# Fitting a minibinder to NAD(P)H-dependent oxidoreductase subunit E

The binder covered a largely helical surface of NAD(P)H-dependent oxidoreductase subunit E from Eubacteriales. Leucine, valine and methionine side chains formed its middle, with glutamates toward one end and lysines and arginines along the rim.

Target: MKRLQVQVCACNKCIMMGAMEIMENIESLKKLKVQLRLQTQIDLIMDKKICGDLSDDAAPVVIINDEVIEQATPEIVMEKIVKLTQRK

The 64-residue minibinder laid two helices against this surface.

Starting design: PSPAMRARLERRKKVMTTTVLLIASDRIADILKDNPDGSDGAIRAVIEDVEIAPRAIEEILAEQ

This is the structural model for those sequences.
Amino acid sequence: MKRLQVQVCACNKCIMMGAMEIMENIESLKKLKVQLRLQTQIDLIMDKKICGDLSDDAAPVVIINDEVIEQATPEIVMEKIVKLTQRK
Amino acid sequence: PSPAMRARLERRKKVMTTTVLLIASDRIADILKDNPDGSDGAIRAVIEDVEIAPRAIEEILAEQ
Repeated sequence: MKRLQVQVCACNKCIMMGAMEIMENIESLKKLKVQLRLQTQIDLIMDKKICGDLSDDAAPVVIINDEVIEQATPEIVMEKIVKLTQRK
Repeated sequence: PSPAMRARLERRKKVMTTTVLLIASDRIADILKDNPDGSDGAIRAVIEDVEIAPRAIEEILAEQ
């Protein structure tokens, strides 16, 4: 079974810049997994240190497996998740 | 619900709808690539999943 790790930064700056909206969209997608018969397990991690030493201008930061996404939006993140789940 | 909450829910609904369409598009492309002559049933199944997705999305958002 494929696994996809999605890390969303929960520091104050990233939250102010929309990280919770990104998290909520991912949780909604996980609820649709059953309806859409998605085979990929999505492991969502929220942590205040995900952005590390990146500048405030990088917020919000999302890491999908090893790819760092700066200034992430729900639209960008969801598109990348779909591409990684549909690679078969 | 407040106007701000309604706007947030509408954006999430839009993002989720776009996500479902991306999934369906990729599946249909794979079906056509693998089964150029005999794919009607498989494509119909994908379309059926897309047709019921708006209801499922609204149910998920209503749980908020």

No binder here was made or assayed; all structures and binding effects are predictions. Each variant was built from, and compared with, the best design so far, called the reference. Edits always name binder residues.

## 1. I52K/E63Q

On helix 2, I52 had no stable partner, while E63 formed a salt bridge with target K31. The pair was predicted to be neutral and was not kept. K52 only grazed target Q35, and Q63 hydrogen-bonded to K31, perhaps compensating for the lost bridge.

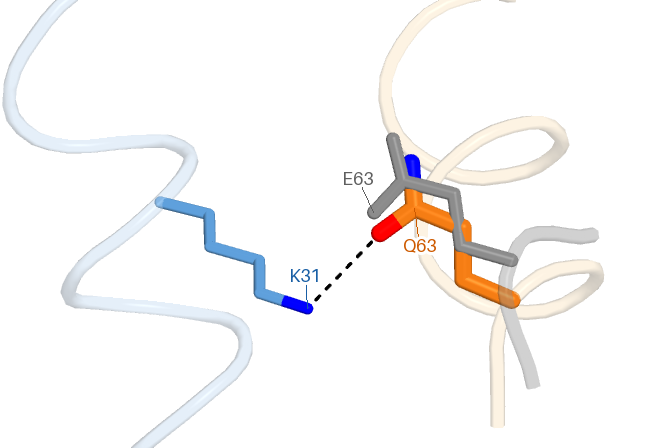
E63Q beside target K31, with the old side chain gray, the new one orange and target residues blue. Here and below, any dashes link polar atoms that lie close in one sampled model; some don't hold up in repeat predictions, and the text doesn't count them.

## 2. R27Y

R27, on helix 1, hydrogen-bonded to the backbone of target L36. The calculation strongly favored tyrosine, and this variant became the reference. Y27 lay against target R37, as did binder V46, while binder V20 and I23 gained contact with target V34. An aromatic ring offers arginine a broad packing surface, which may have helped seat both helices.

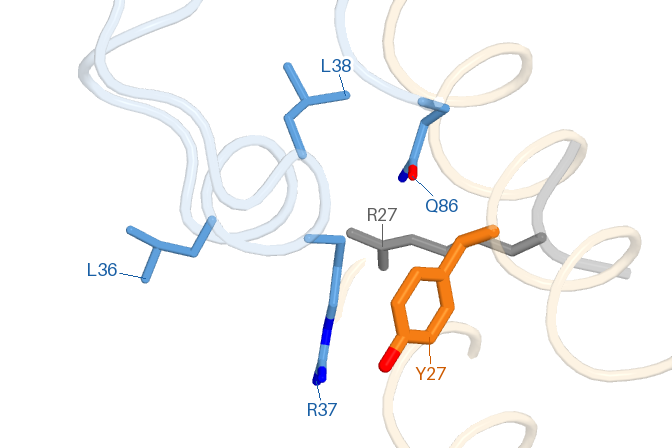
R27Y among target L36, R37, L38 and Q86.

## 3. A45D/I57E

On helix 2, A45 brushed target R37 and I57 rested on target L32. These edits were predicted to be highly deleterious, leaving no reliable bound arrangement. Placing a carboxylate against leucine is a plausible cost, though neither edit was tried alone.

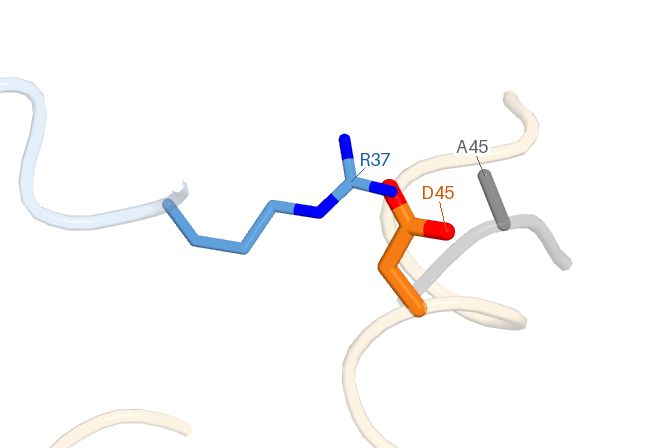
A45D near target R37, with the variant overlaid on the reference pose.

## 4. V20F

V20, midway along helix 1, touched target V34. Phenylalanine was predicted to weaken binding greatly. It reached target L32 and L36, but binder V15, I23 and Y27 lost their respective contacts with target N25, V34 and R37. The ring was probably too bulky to fit without displacing its neighbors.

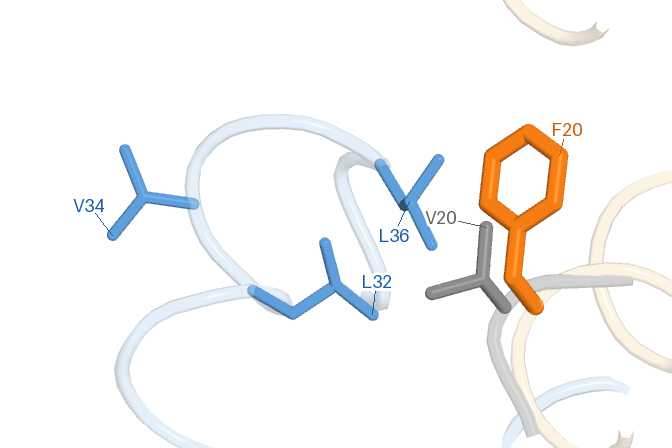
V20F with target L32, V34 and L36.

## 5. R12F

On helix 1, R12 formed salt bridges with target E21 and E24 and also touched N25. The edit was heavily disfavored by the calculation, and the binder could not be placed with confidence. This acidic, polar patch likely suited a cation much better than a nonpolar ring.

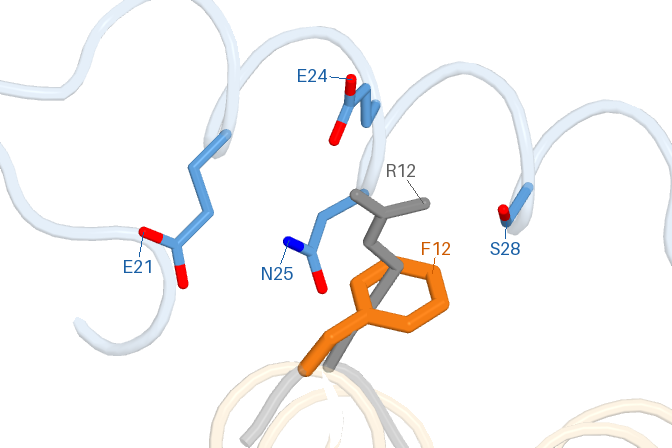
R12F facing target E21, E24, N25 and S28.

## 6. R8V/R11E

Early in helix 1, R8 paired with target E21, while R11 paired with target E75 and leaned on P74. A large weakening of binding was predicted, with no dependable pose. Removing both cations and putting an acid near E75 probably spoiled the charge match, although each edit's share was unclear.

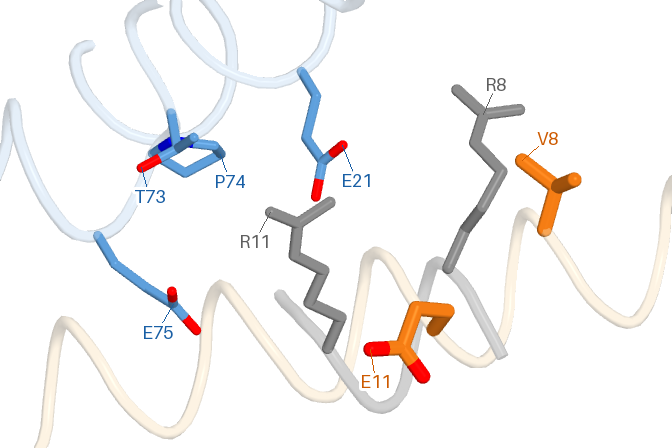
R8V/R11E near target E21, T73, P74 and E75.

## 7. R8L/V46Q

R8 bridged to target E21, and V46 on helix 2 contacted target R37. The calculation strongly disfavored the combination, and its placement was uncertain. Leucine cannot form a salt bridge, and glutamine makes a small nonpolar contact polar; either could have been responsible.

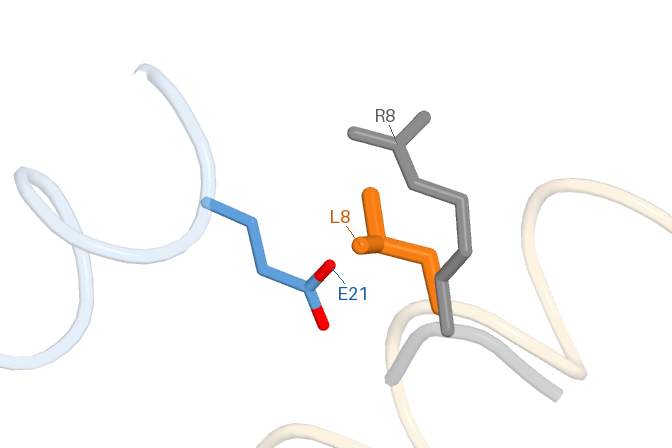
R8L beside target E21.

## 8. D30W/A56Q

D30, late in helix 1, had no lasting target contact, and A56 on helix 2 scarcely reached target L32. The pair was predicted to be beneficial and joined R27Y in the reference.

W30 packed against target R87 and K88 and hydrogen-bonded to the K88 backbone. Q56 covered target L32 and hydrogen-bonded to the backbone of target K33, whose side chain gained a salt bridge with binder D49. Some packing disappeared, including binder I57 on target L32. The larger side chains plausibly extended the interface, but neither can be credited alone.

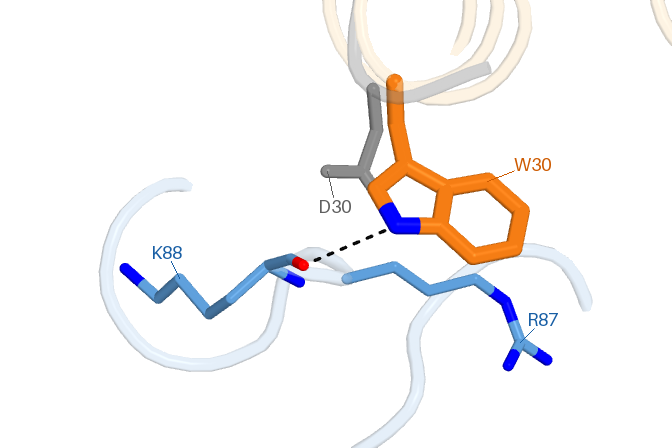
D30W with target R87 and K88.

## 9. D49N

D49, on helix 2, formed salt bridges with target K33 and R37 and touched V34. Asparagine was predicted to be highly deleterious. It preserved the packing and hydrogen-bonded to R37, but both bridges were gone. Because the two side chains are so similar in shape, the negative charge was probably what mattered.

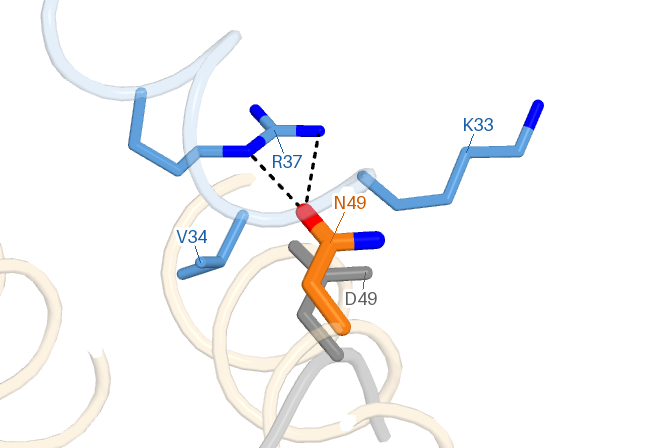
D49N among target K33, V34 and R37.

## 10. R11T

R11 lay across target P74 and paired with E75. The calculation disfavored threonine by a wide margin. T11 made only glancing contact with E75, and binder W30 lost its hydrogen bond to target K88. Threonine seemingly lacked the reach and charge this site called for.

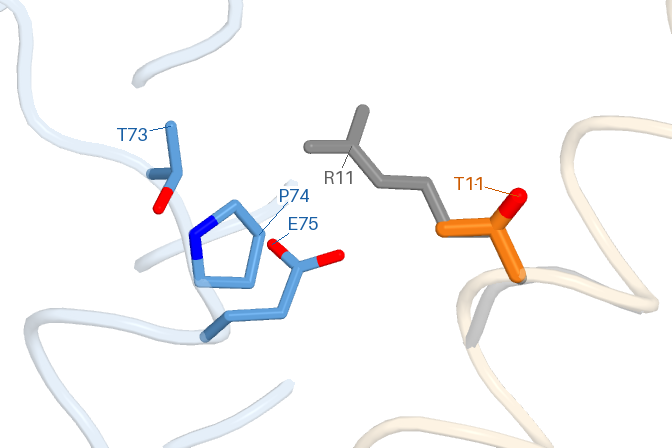
R11T near target T73, P74 and E75.

## 11. R12L

In this reference, R12 packed and formed a salt bridge with target E24. Leucine was predicted to weaken binding sharply, and no convincing complex emerged. With phenylalanine faring similarly, lost charge or polarity seemed a likelier cause than ring shape.

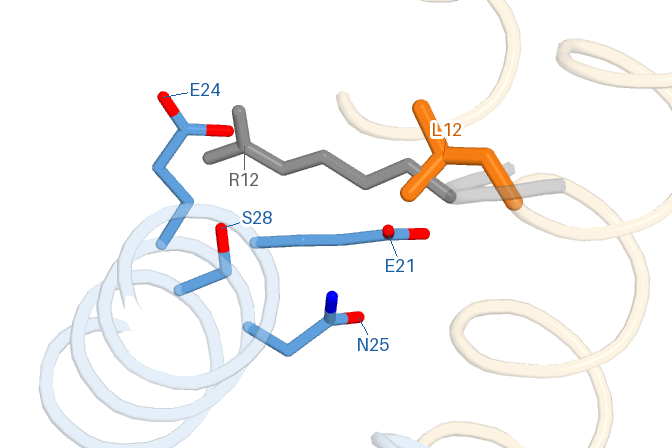
R12L facing target E21, E24, N25 and S28.

## 12. K33E/I52S

The binder's K33, on helix 1, skimmed target K88, while I52 now rested on the target's K33. The variant was predicted to be deleterious. Neither new residue held a target contact. Serine may have been too short to cover the lysine's hydrocarbon stem, but K33E could also have contributed.

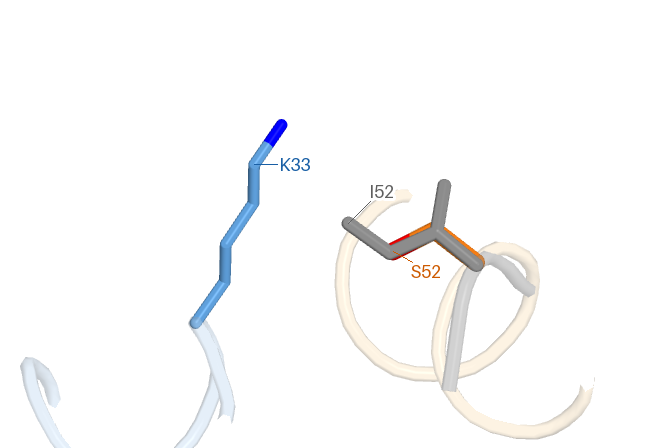
I52S beside target K33.

## 13. Y27L/W30D

Y27 contacted target R37 and R87, and W30 engaged target R87 and K88. Replacing both rings was disfavored by the calculation. L27 touched target R37 and L38, while the restored D30 kept R87 but lost K88. Smaller side chains probably covered the target's C-terminal tail less well.

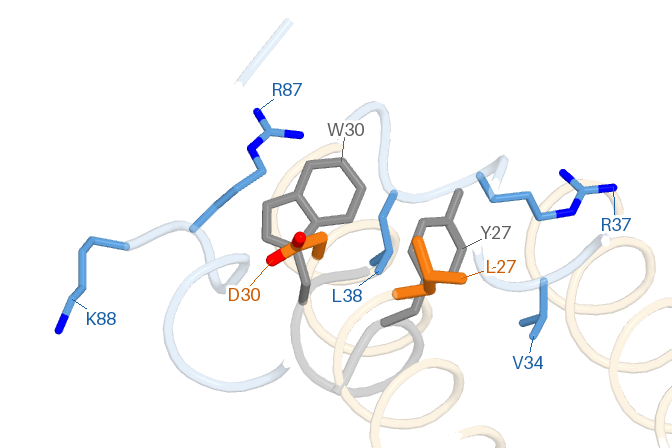
Y27L/W30D with target V34, R37, L38, R87 and K88.

## 14. D26I/W30Q

D26 bridged to target K83 and touched Q86; one turn along helix 1, W30 lay on target R87 and K88. Together the edits were predicted to be severely deleterious, with no well-defined binding mode. Losing the salt bridge, the ring or both could explain this.

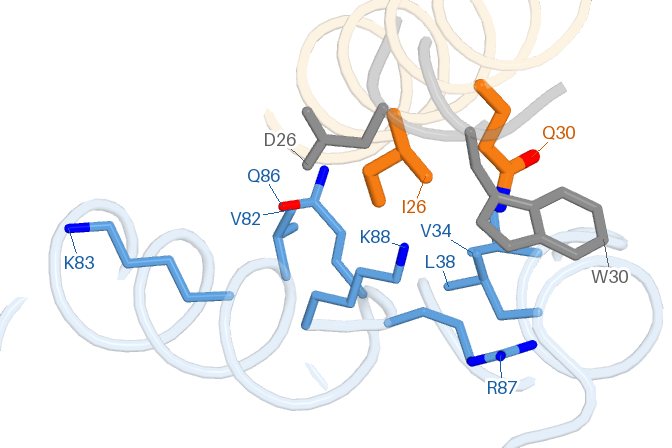
D26I/W30Q with target residues including K83, Q86, R87 and K88.

## 15. R12K

R12's partner was again target E24. Lysine was predicted to be neutral, so the reference kept arginine. K12 hydrogen-bonded to target S28 instead of bridging to E24. Set beside phenylalanine and leucine, this suggested that a positive, polar group near the acidic patch mattered more than one particular bridge.

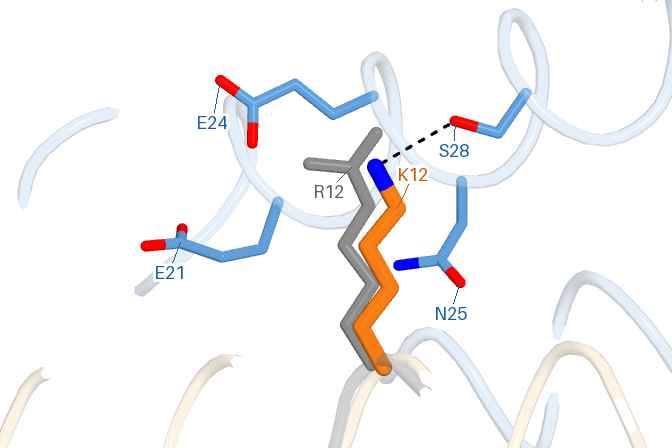
R12K facing target E21, E24, N25 and S28.

## 16. D49R

D49 paired with both target K33 and R37. Reversing its charge was predicted to weaken binding substantially. R49 found a hydrogen bond to the target Q35 backbone but sat against the like-charged R37. Repulsion and the missing bridges likely outweighed that bond.

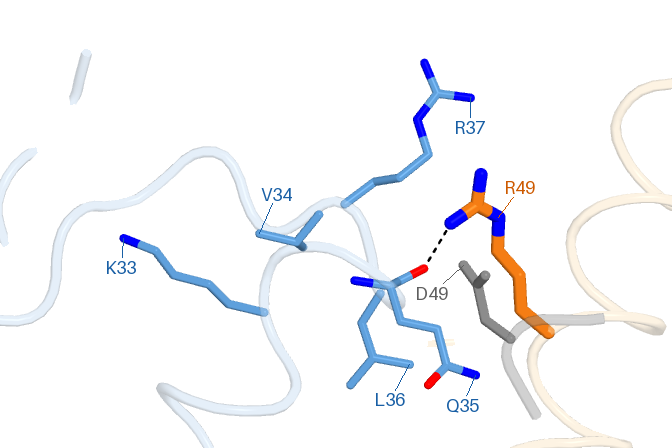
D49R along target K33, V34, Q35, L36 and R37.

## 17. A45L

A45 made only marginal contact with target R37. The calculation strongly disfavored leucine, which touched R37 just as lightly. Elsewhere, binder V20 and I23 gained target L36, while binder M16, V20 and L22 lost target L32, V34 and E79, respectively. The binder may have shifted, but the local contacts did not explain why.

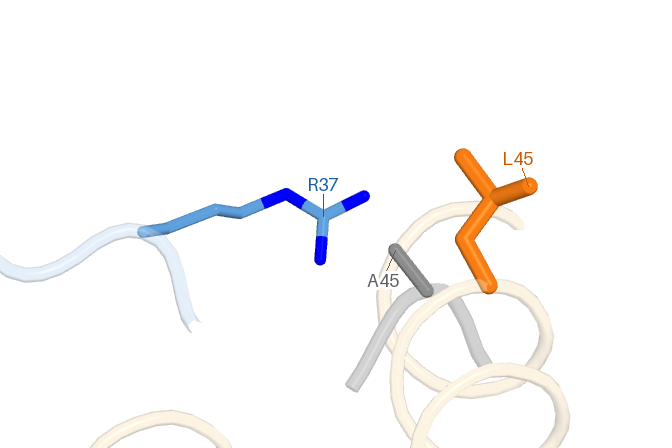
A45L near target R37.

## 18. D49I

Besides its salt bridges, D49 packed against target K33 and V34. A strongly deleterious effect was predicted for isoleucine, which retained only V34. Amide, basic and hydrophobic replacements had all fared poorly, pointing to a need for negative charge here.

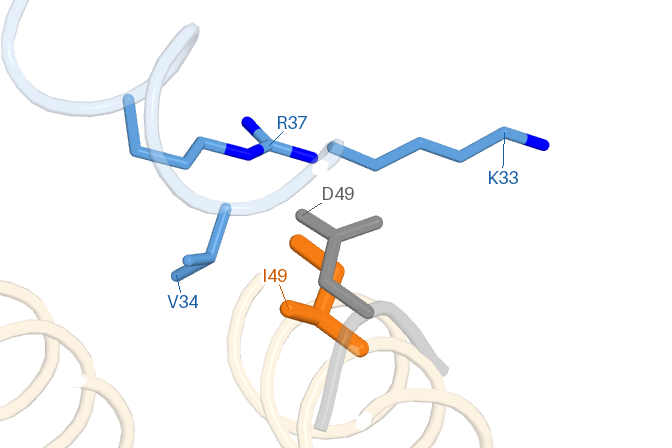
D49I among target K33, V34 and R37.

## 19. L22S/I23M

In the middle of helix 1, L22 contacted target E79, V82 and K83, and I23 nestled among target V34, L38 and V82. This variant was heavily disfavored by the calculation and had no trustworthy pose. Serine gives up nonpolar surface, and flexible methionine may fit less snugly than isoleucine, but their effects were not separated.

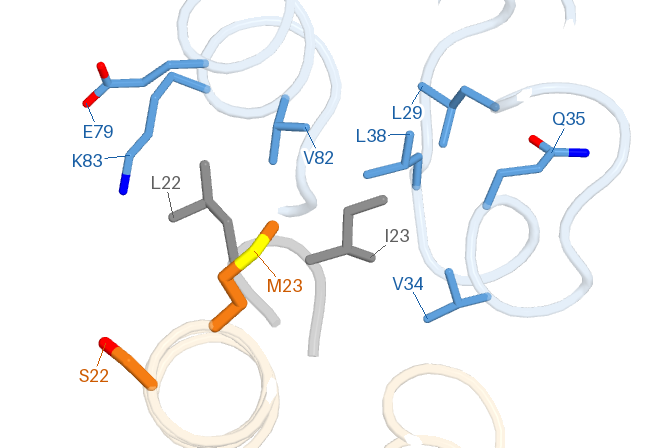
L22S/I23M overlaid on the reference pose, with target residues including V34, L38, E79, V82 and K83.

## What this target wants from a binder

The best design was variant 8, carrying R27Y/D30W/A56Q. The calculation favored it far above the start and placed its interface confidently.

Final design: PSPAMRARLERRKKVMTTTVLLIASDYIAWILKDNPDGSDGAIRAVIEDVEIAPRQIEEILAEQ

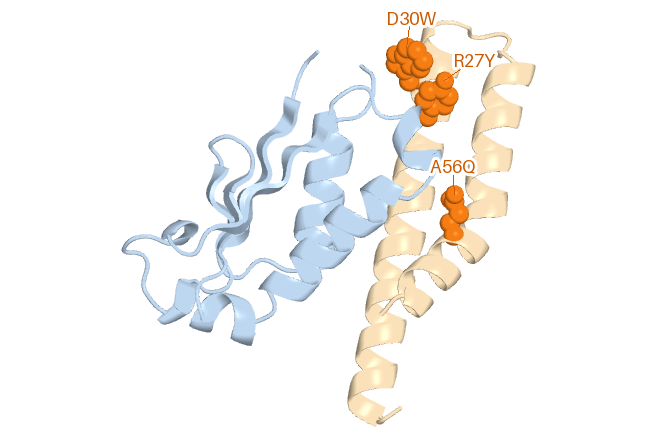
The final complex, with the target pale blue, the binder pale orange and side chains changed from the start as orange spheres.

The predictions favor matched charges around a nonpolar center. Binder R11 and an arginine or lysine at 12 suit the target's glutamates, while binder D49 suits target K33 and R37. Binder R8 and D26 also form salt bridges, though both were changed only in paired edits.

In the center, binder V15, M16, V20, L22 and I23 supply the modelled hydrophobic packing, with compact valine preferred to phenylalanine at 20. At the edges, the predictions favor tyrosine at 27 against target R37, and binder W30 and Q56 together, reaching the target's tail and exposed backbone.

They argue against nonpolar residues at binder position 12, a short uncharged one at 11, losing the acid at 49, extra bulk at 20 or 45 and, less certainly, polar replacements for nonpolar contacts.